Q: What is the target?

A: Odorant-binding protein 18 from the beetle Dastarcus helophoroides.

Q: Where is the site, and what starts out there?
The target sequence is: MKKIVALVCLCLAIRQGKTMSDEMKEVLQTLHDTCVAESGVDPSLIGKTMAEKKLPEDDKLKCYIKCLQAETGTLEGGVMDVEGVLSFVPEDVKPKVEATIRKCGSKPGANDCEVAYNTHACWLADNPDNYMLF
The starting minibinder is: SAAAKYAEYASDYEEAKLAIKIEKALHKRRKAGLEKQIKGASGENKEMLQRKLKVAKRLHKKFLRDVREEMAELKQLMKIVSQ

Predicted structure:
């Protein structure tokens, strides 16, 4: 019996496009659930953020974003790992976002949540059409 | 068309590789976290954490096996539509 996790891609994918594999949905759902629990962010704010392409000034959302990066090992020691981030970008998306990710680097912040948020804010500002909470 | 199907299968194959990469990263962090908790625990709590670690390792291996089987099927499909 397959466990069908609720197929609400609120945290990572807002728009319908390519069909995502069940295995990819499972790992992304696990990441989402872990980081909602850790940060306490309202899950509806994640969906709203992706739909509006606007990063609200919400402390719990900032720490949700930090959790995404820390759980994948792309934020370590207060610094976003650019090569690590790029290694998690799908190959067909990488040409669209690599310049932005390298240009933004790791933005400074008062704590890891601010570092992750400020870096994502740079991505969104430089390349809004291809920004995703991933 | 055959070309369209090949491209779809190839895209699915690359997505499966990425899912494995994400799962490995998540497992590494889960495993390290449980091992740290086990090191500081004793008695029944330690035994409970050790069982959680064992389950986590089993689920991780199952996930990797399932995705790799899917990847093998995709490779076969790409071969078939290329003939």
């Amino acid at each position: 019996m397959k466990k069908i996790v609720a197929l609400v891609c609120l945290c990572l994918a807002i728009r319908q496009g390519k069909t995502m594999s069940d295995e990819m949905k499972e790992v992304l759902q696990t990441l989402h659930d872990t980081c909602v629990a850790e940060s306490g962010v309202d899950p509806s704010l994640i969906g709203k953020t992706m739909a509006e392409k606007k990063l609200p000034e919400d402390d719990k959302l900032k720490c949700y974003i930090k959790c995404l990066q820390a759980e994948t090992g792309t934020l370590e020691g207060g610094v976003m790992d650019v090569e690590g981030v790029l290694s998690f970008v799908p190959e067909d998306v990488k040409p669209k976002v690599e310049a932005t990710i390298r240009k933004c680097g790791s933005k400074p912040g008062a704590n890891d949540c601010e570092v992750a948020y400020n870096t994502h804010a740079c991505w969104l500002a430089d390349n809004p059409d291809n920004y995703m909470l991933f | 068309s055959a070309a369209a199907k090949y491209a779809e299968y190839a895209s699915d194959y690359e997505e499966a590789k990425l899912a494995i990469k994400i799962e490995k990263a998540l497992h590494k962090r889960r495993k390290a976290g449980l091992e740290k908790q086990i090191k500081g625990a004793s008695g029944e709590n330690k035994e409970m954490l050790q069982r959680k670690l064992k389950v986590a390792k089993r689920l991780h291996k199952k996930f990797l096996r399932d995705v790799r089987e899917e990847m093998a099927e995709l490779k076969q499909l790409m071969k078939i539509v290329s003939q």

A: The site spans helical target residues, including Met24, Val27, Leu31 and Phe88, and neighboring loops. The binder meets it mainly with its first helix, with support from the second. All structures and outcomes here are computed predictions, not laboratory measurements. Each variant is made from the incumbent, the best design so far, and compared with it.

Q: The binder's Ala25 rests against the target's Thr72 and Phe88. I need a binder at least as good as the incumbent. Does Ala25Lys clear that bar?

A: No, it is predicted to fall short. No reliable binding arrangement emerges, so the contacts cannot say why. A long, charged side chain may be hard to accommodate here in this design.

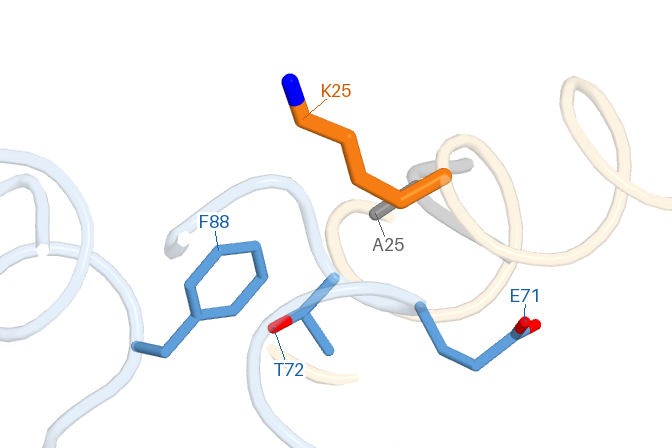
Ala25Lys beside target Glu71, Thr72 and Phe88, with the old side chain gray, the new one orange and target residues blue. Only one of the repeated predictions is pictured each time, with dashes for its possible hydrogen bonds; some don't hold up in repeat predictions, and the text doesn't count them.

Q: The binder's Ile22 sits among target Met24, Val27, Phe88 and Phe134. Is Ile22Leu a gain-of-affinity substitution?

A: Yes, predicted affinity improves. Leucine trades Met24 for the target's Leu28 and keeps the rest, while binder Glu15 gains a hydrogen bond to target Ser21. Branching farther from the backbone probably fits this hydrophobic patch better. Leu22 is carried forward.

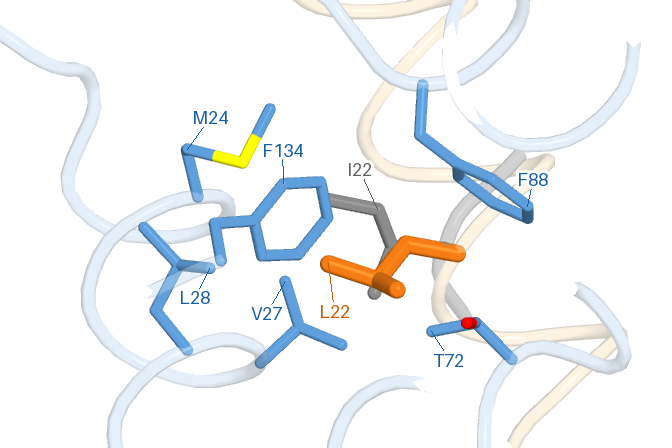
Ile22Leu among target Met24, Val27, Leu28, Phe88 and Phe134.

Q: Binder Glu14 grazes target Glu91, Leu18 lies against target Met24, Phe88 and Pro90, and Val67 meets target Glu23. Do Glu14Gln, Leu18Val and Val67Phe together compromise binding?

A: Yes, severely in the prediction, which finds no dependable placement. Valine may be too short at 18, or phenylalanine too bulky at 67, but their effects cannot be separated.

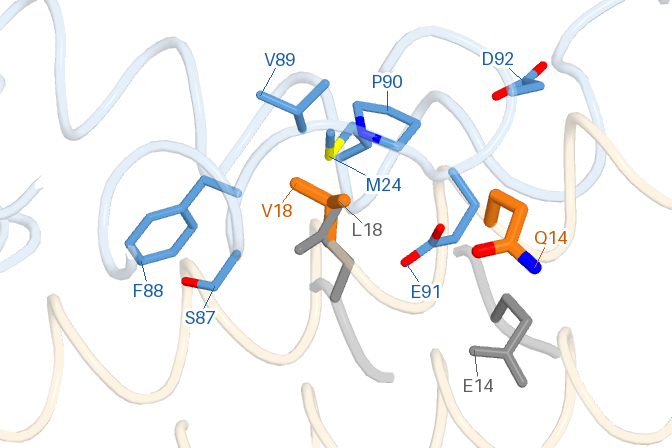
Leu18Val and Glu14Gln near target Met24, Phe88, Pro90 and Glu91.

Q: Binder Lys21 contacts target Ser87 and Phe88, Arg30 brushes target Thr30, and Glu70 lies near the like-charged target Glu23. Does a variant with Lys21Arg, Arg30Ile and Glu70Thr clear the bar?

A: No, it is predicted to fall far short, and its position on the target is uncertain. Removing a charge clash should help in principle, but any such benefit is hidden in this combination.

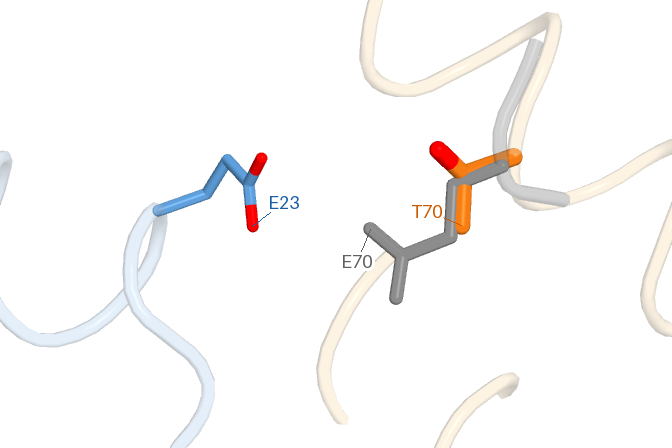
Glu70Thr near target Glu23, with the variant laid onto the earlier design's pose.

Q: Binder Glu70 still faces that negative charge on target Glu23. Is Glu70Arg alone a gain-of-affinity substitution?

A: Yes, modelled affinity rises. Arginine makes only glancing contact with Glu23, which binder Ala19 now meets too. With no salt bridge evident, relief of repulsion is the likely reason. Arg70 is kept.

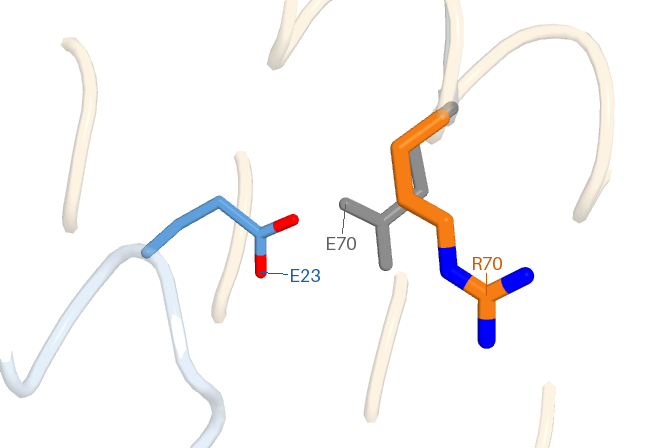
Glu70Arg beside target Glu23.

Q: Binder Leu18 touches target Met24, Phe88 and Pro90, Leu26 touches target Leu31 and Glu71, and Gly43 has no consistent partner. Do Leu18Ile, Leu26Met and Gly43Pro compromise binding?

A: No, they are a predicted improvement, and all are carried forward. Ile18 keeps the same partners, Met26 lies along target Val27, Thr30 and Leu31, and Pro43 still has no consistent partner. Binder Ser11 switches its hydrogen bond from target Lys18 to Arg15, and binder Arg70 settles against target Glu23. Binder Ala19 and Leu22 lose target Met24 and Leu28, respectively. Flexible methionine may follow the surface better, but no single substitution can take the credit.

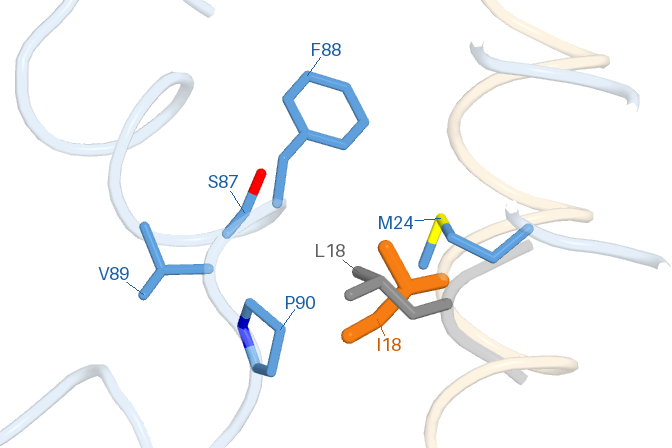
Leu18Ile against target Met24, Phe88 and Pro90.

Q: Binder Ala25 now touches just target Thr72. Does Ala25Lys clear the bar in this background?

A: Yes, it is predicted to match the incumbent, which stays in place. Lysine keeps the Thr72 contact. Binder Met26 gains a backbone-to-backbone hydrogen bond with target Glu71, while binder Ser11 loses its bond to target Arg15. Since the same substitution fared worse earlier, tolerance here seems to depend on the surrounding design.

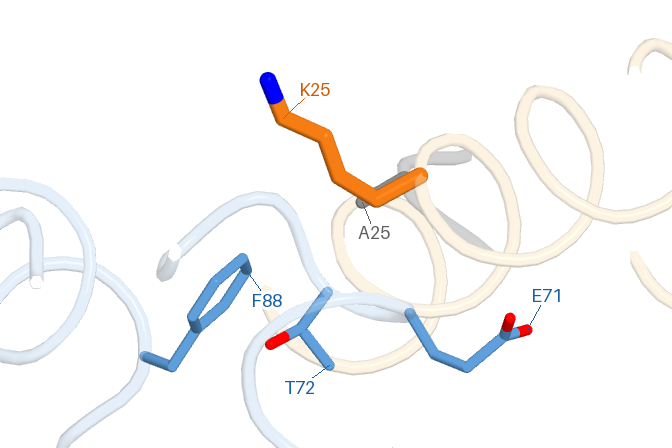
Ala25Lys near target Glu71, Thr72 and Phe88.

Q: Binder Glu15 forms a salt bridge with target Arg15, touches Met24, and hydrogen-bonds to Ser21, including its backbone. Is Glu15Gln a gain-of-affinity substitution?

A: No, predicted affinity is about unchanged, so Glu15 stays. Glutamine keeps the Ser21 bonds and Met24 contact, touches target Met20 and bonds to the backbone of target Thr19. The salt bridge and binder Ser11's bond disappear. Hydrogen bonding may therefore matter more here than charge.

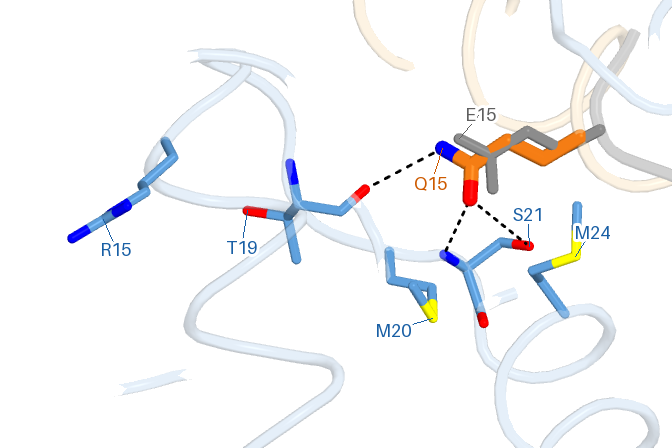
Glu15Gln among target Arg15, Thr19, Met20, Ser21 and Met24.

Q: Binder Arg29 bonds to the backbone of target Ala70, leans on Ala70 and Glu71, and forms a salt bridge with Glu76. Does Arg29Lys compromise binding?

A: No, the predictions are about level, and Arg29 remains. Lysine retains the Glu71 contact and salt bridge but lets go of Ala70, and binder Ser11's bond is again absent. A positive charge reaching Glu76 appears sufficient.

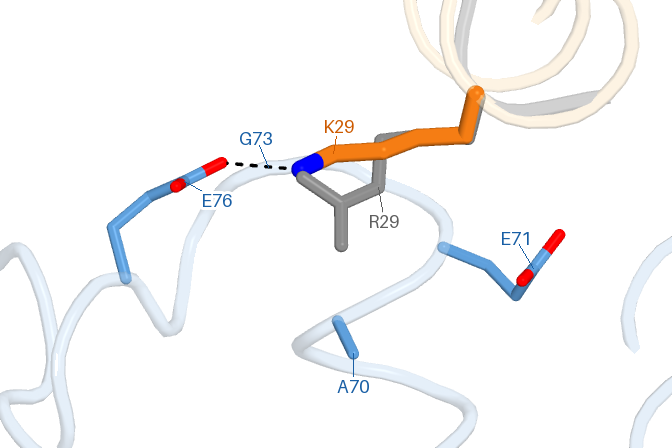
Arg29Lys near target Ala70, Glu71 and Glu76.

Q: Back at binder Glu15, with its ties to target Arg15, Ser21 and Met24, does Glu15Lys clear the bar?

A: No, its predicted binding is weaker. Lysine contacts target Thr19 and Met20 and bonds to Thr19's backbone, but gives up the original partners. Binder Ser11's bond goes too. Unlike glutamate or glutamine, its side chain cannot accept hydrogen bonds, which may explain losing Ser21, and the target's Arg15 may repel it.

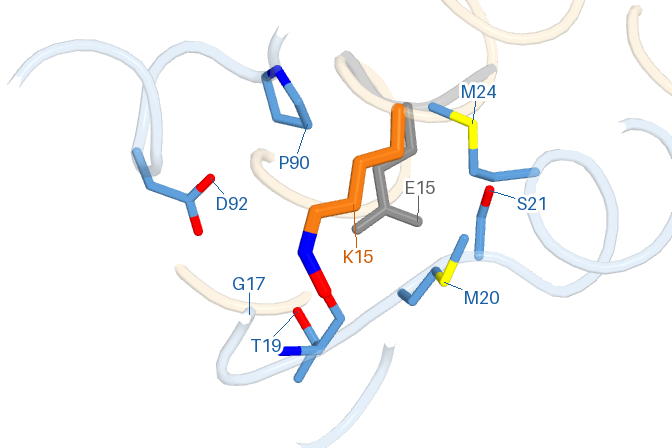
Glu15Lys near target Thr19, Met20, Ser21 and Met24.

Q: Binder Lys21 bonds to the backbone of target Ser87 and rests on Phe88. Is Lys21Phe a gain-of-affinity substitution?

A: No, it greatly reduces predicted affinity. The ring touches both residues but cannot donate the hydrogen bond. Binder Ser11 returns from target Arg15 to Lys18, and binder Leu22 picks up target Met24. This spot probably prefers a slender chain with a polar tip, though the contacts hardly explain so large a drop.

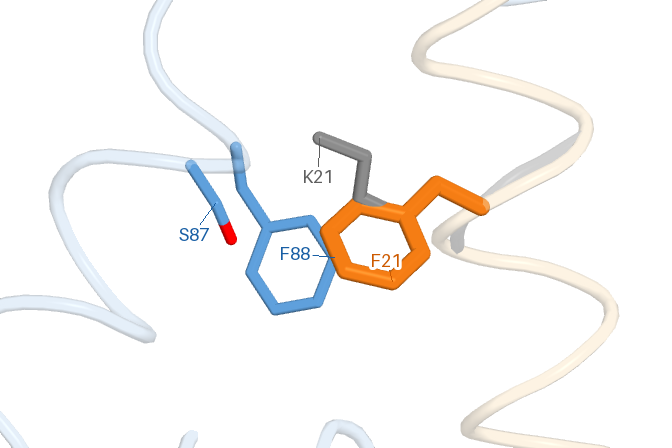
Lys21Phe beside target Ser87 and Phe88.

Q: Binder Leu22 nestles among target Val27, Thr72, Phe88 and Phe134. Does Leu22Thr compromise binding?

A: Yes, heavily, according to the prediction, and no trustworthy complex forms. Threonine is smaller and polar, so it probably leaves this patch underfilled and puts a hydroxyl among nonpolar groups.

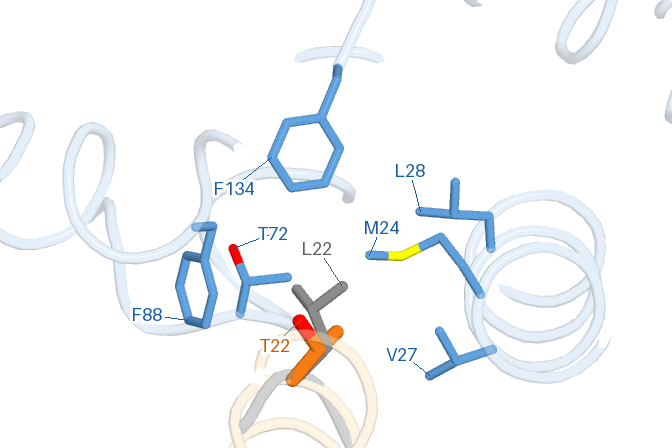
Leu22Thr near target Val27, Thr72, Phe88 and Phe134, with the variant laid onto the earlier design's pose.

Q: The binder's own Glu23 skims target Val27, its Ala25 meets target Thr72, and its Arg70 meets target Glu23. Does combining Glu23Gln, Ala25Lys and Arg70Lys clear the bar?

A: No, it is predicted to be far worse. Gln23 sits closer against Val27, Lys25 keeps Thr72, and Lys70 only brushes the target's Glu23. Binder Leu22 gains target Met24, and binder Ser11 loses its bond. Ala25Lys alone is tolerated in this background, so suspicion falls on the other substitutions or the combination. These modest contact changes do not settle it.

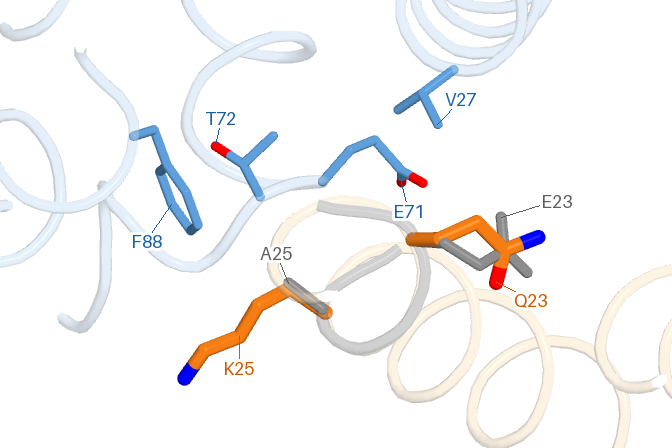
Ala25Lys and Glu23Gln near target Val27, Glu71, Thr72 and Phe88.

Q: Binder Met26 lies along target Val27, Thr30 and Leu31. Is Met26Lys a gain-of-affinity substitution?

A: No, predicted affinity drops sharply, leaving no credible docking arrangement. Lysine is similarly long and flexible, but burying its charge against a surface that accepts leucine and methionine is probably costly.

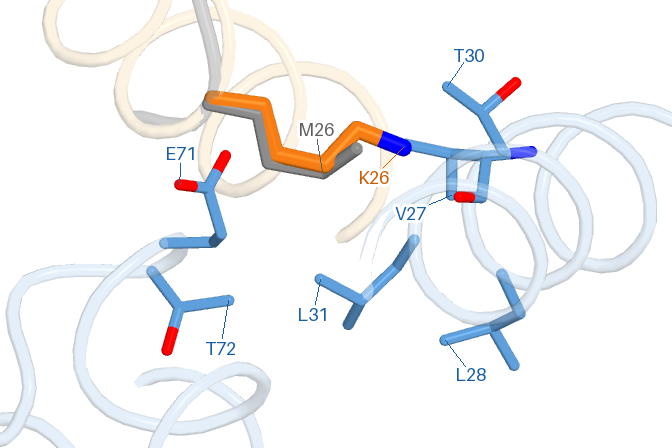
Met26Lys near target Val27, Thr30 and Leu31, with the variant laid onto the earlier design's pose.

Q: Binder Glu15 engages target Arg15, Ser21 and Met24, Ala19 touches target Glu23, and Lys21 holds target Ser87 and Phe88. Do Glu15Pro, Ala19Pro and Lys21Glu compromise binding?

A: Yes, the predicted loss is large, and the binder's placement is unresolved. Prolines may distort the first helix, and glutamate cannot replace lysine as a hydrogen-bond donor, but the blame cannot be apportioned.

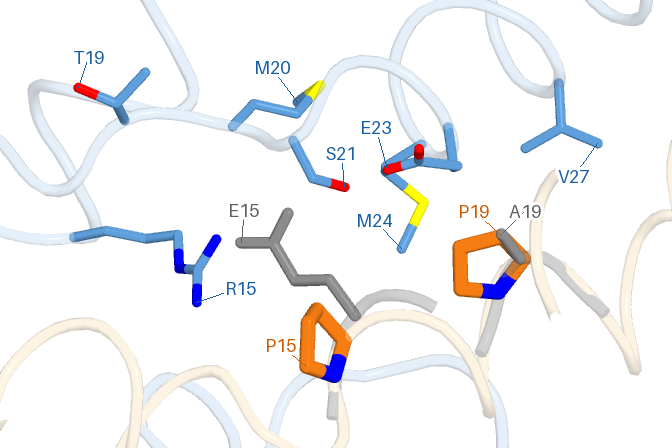
Glu15Pro and Ala19Pro near target Arg15, Ser21, Glu23 and Met24, with the variant laid onto the earlier design's pose.

Q: Given binder Glu15's salt bridge to target Arg15 and hydrogen bonds to target Ser21, does Glu15Met clear the bar?

A: No, it falls short in the prediction. Methionine touches target Met20 and Ser21 without those polar links. Binder Leu22 gains target Met24, and binder Ser11's bond is lost. Methionine and lysine both forfeit the Ser21 bonds that glutamine preserves, making those the likeliest explanation.

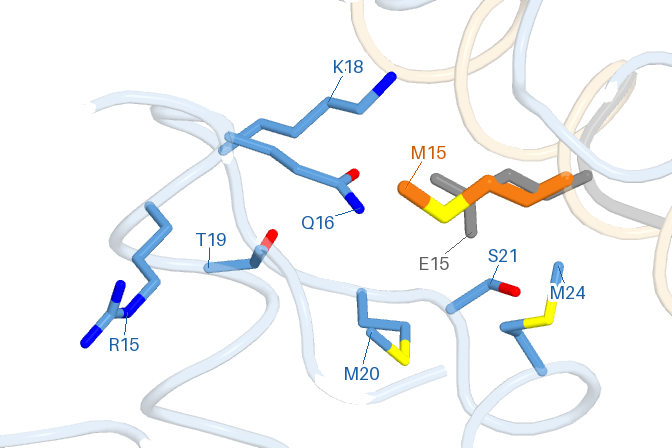
Glu15Met near target Arg15, Met20, Ser21 and Met24.

Q: Which design is best overall?

A: The one carrying Leu18Ile, Ile22Leu, Leu26Met, Gly43Pro and Glu70Arg. It is predicted to bind far better than the start, with a confidently modelled interface.
Its sequence is: SAAAKYAEYASDYEEAKIAIKLEKAMHKRRKAGLEKQIKGASPENKEMLQRKLKVAKRLHKKFLRDVRERMAELKQLMKIVSQ

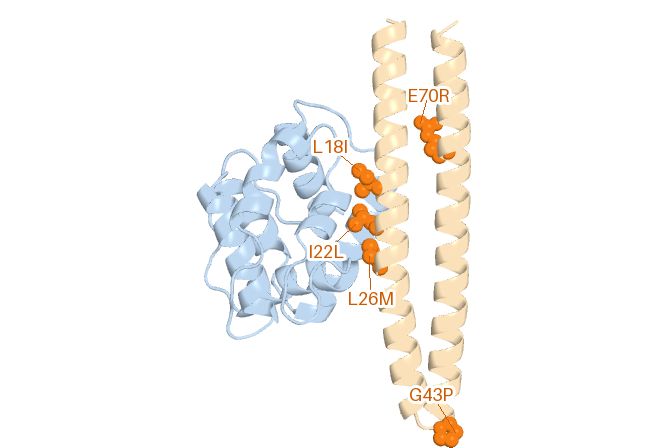
The final complex, with the target pale blue, the binder pale orange and side chains that differ from the start as orange spheres.

Q: What does this target want from a binder?

A: The predictions favor a hydrophobic stripe at binder positions 18, 22 and 26, covering target Met24, Val27, Leu31, Phe88 and Phe134. Leucine is preferred at 22, while isoleucine at 18 and methionine at 26 have support only as part of a group.

Around that stripe, they favor glutamate or glutamine at 15 to bond with target Ser21, lysine at 21 for the backbone of target Ser87, arginine or lysine at 29 for target Glu76, and arginine over glutamate at 70, facing target Glu23. Alanine is the safer choice at 25.

They disfavor a small polar residue at 22, a positive charge at 26, an aromatic ring at 21, side chains at 15 that abandon target Ser21 or its hydrogen bonds and, less certainly, prolines within the first helix.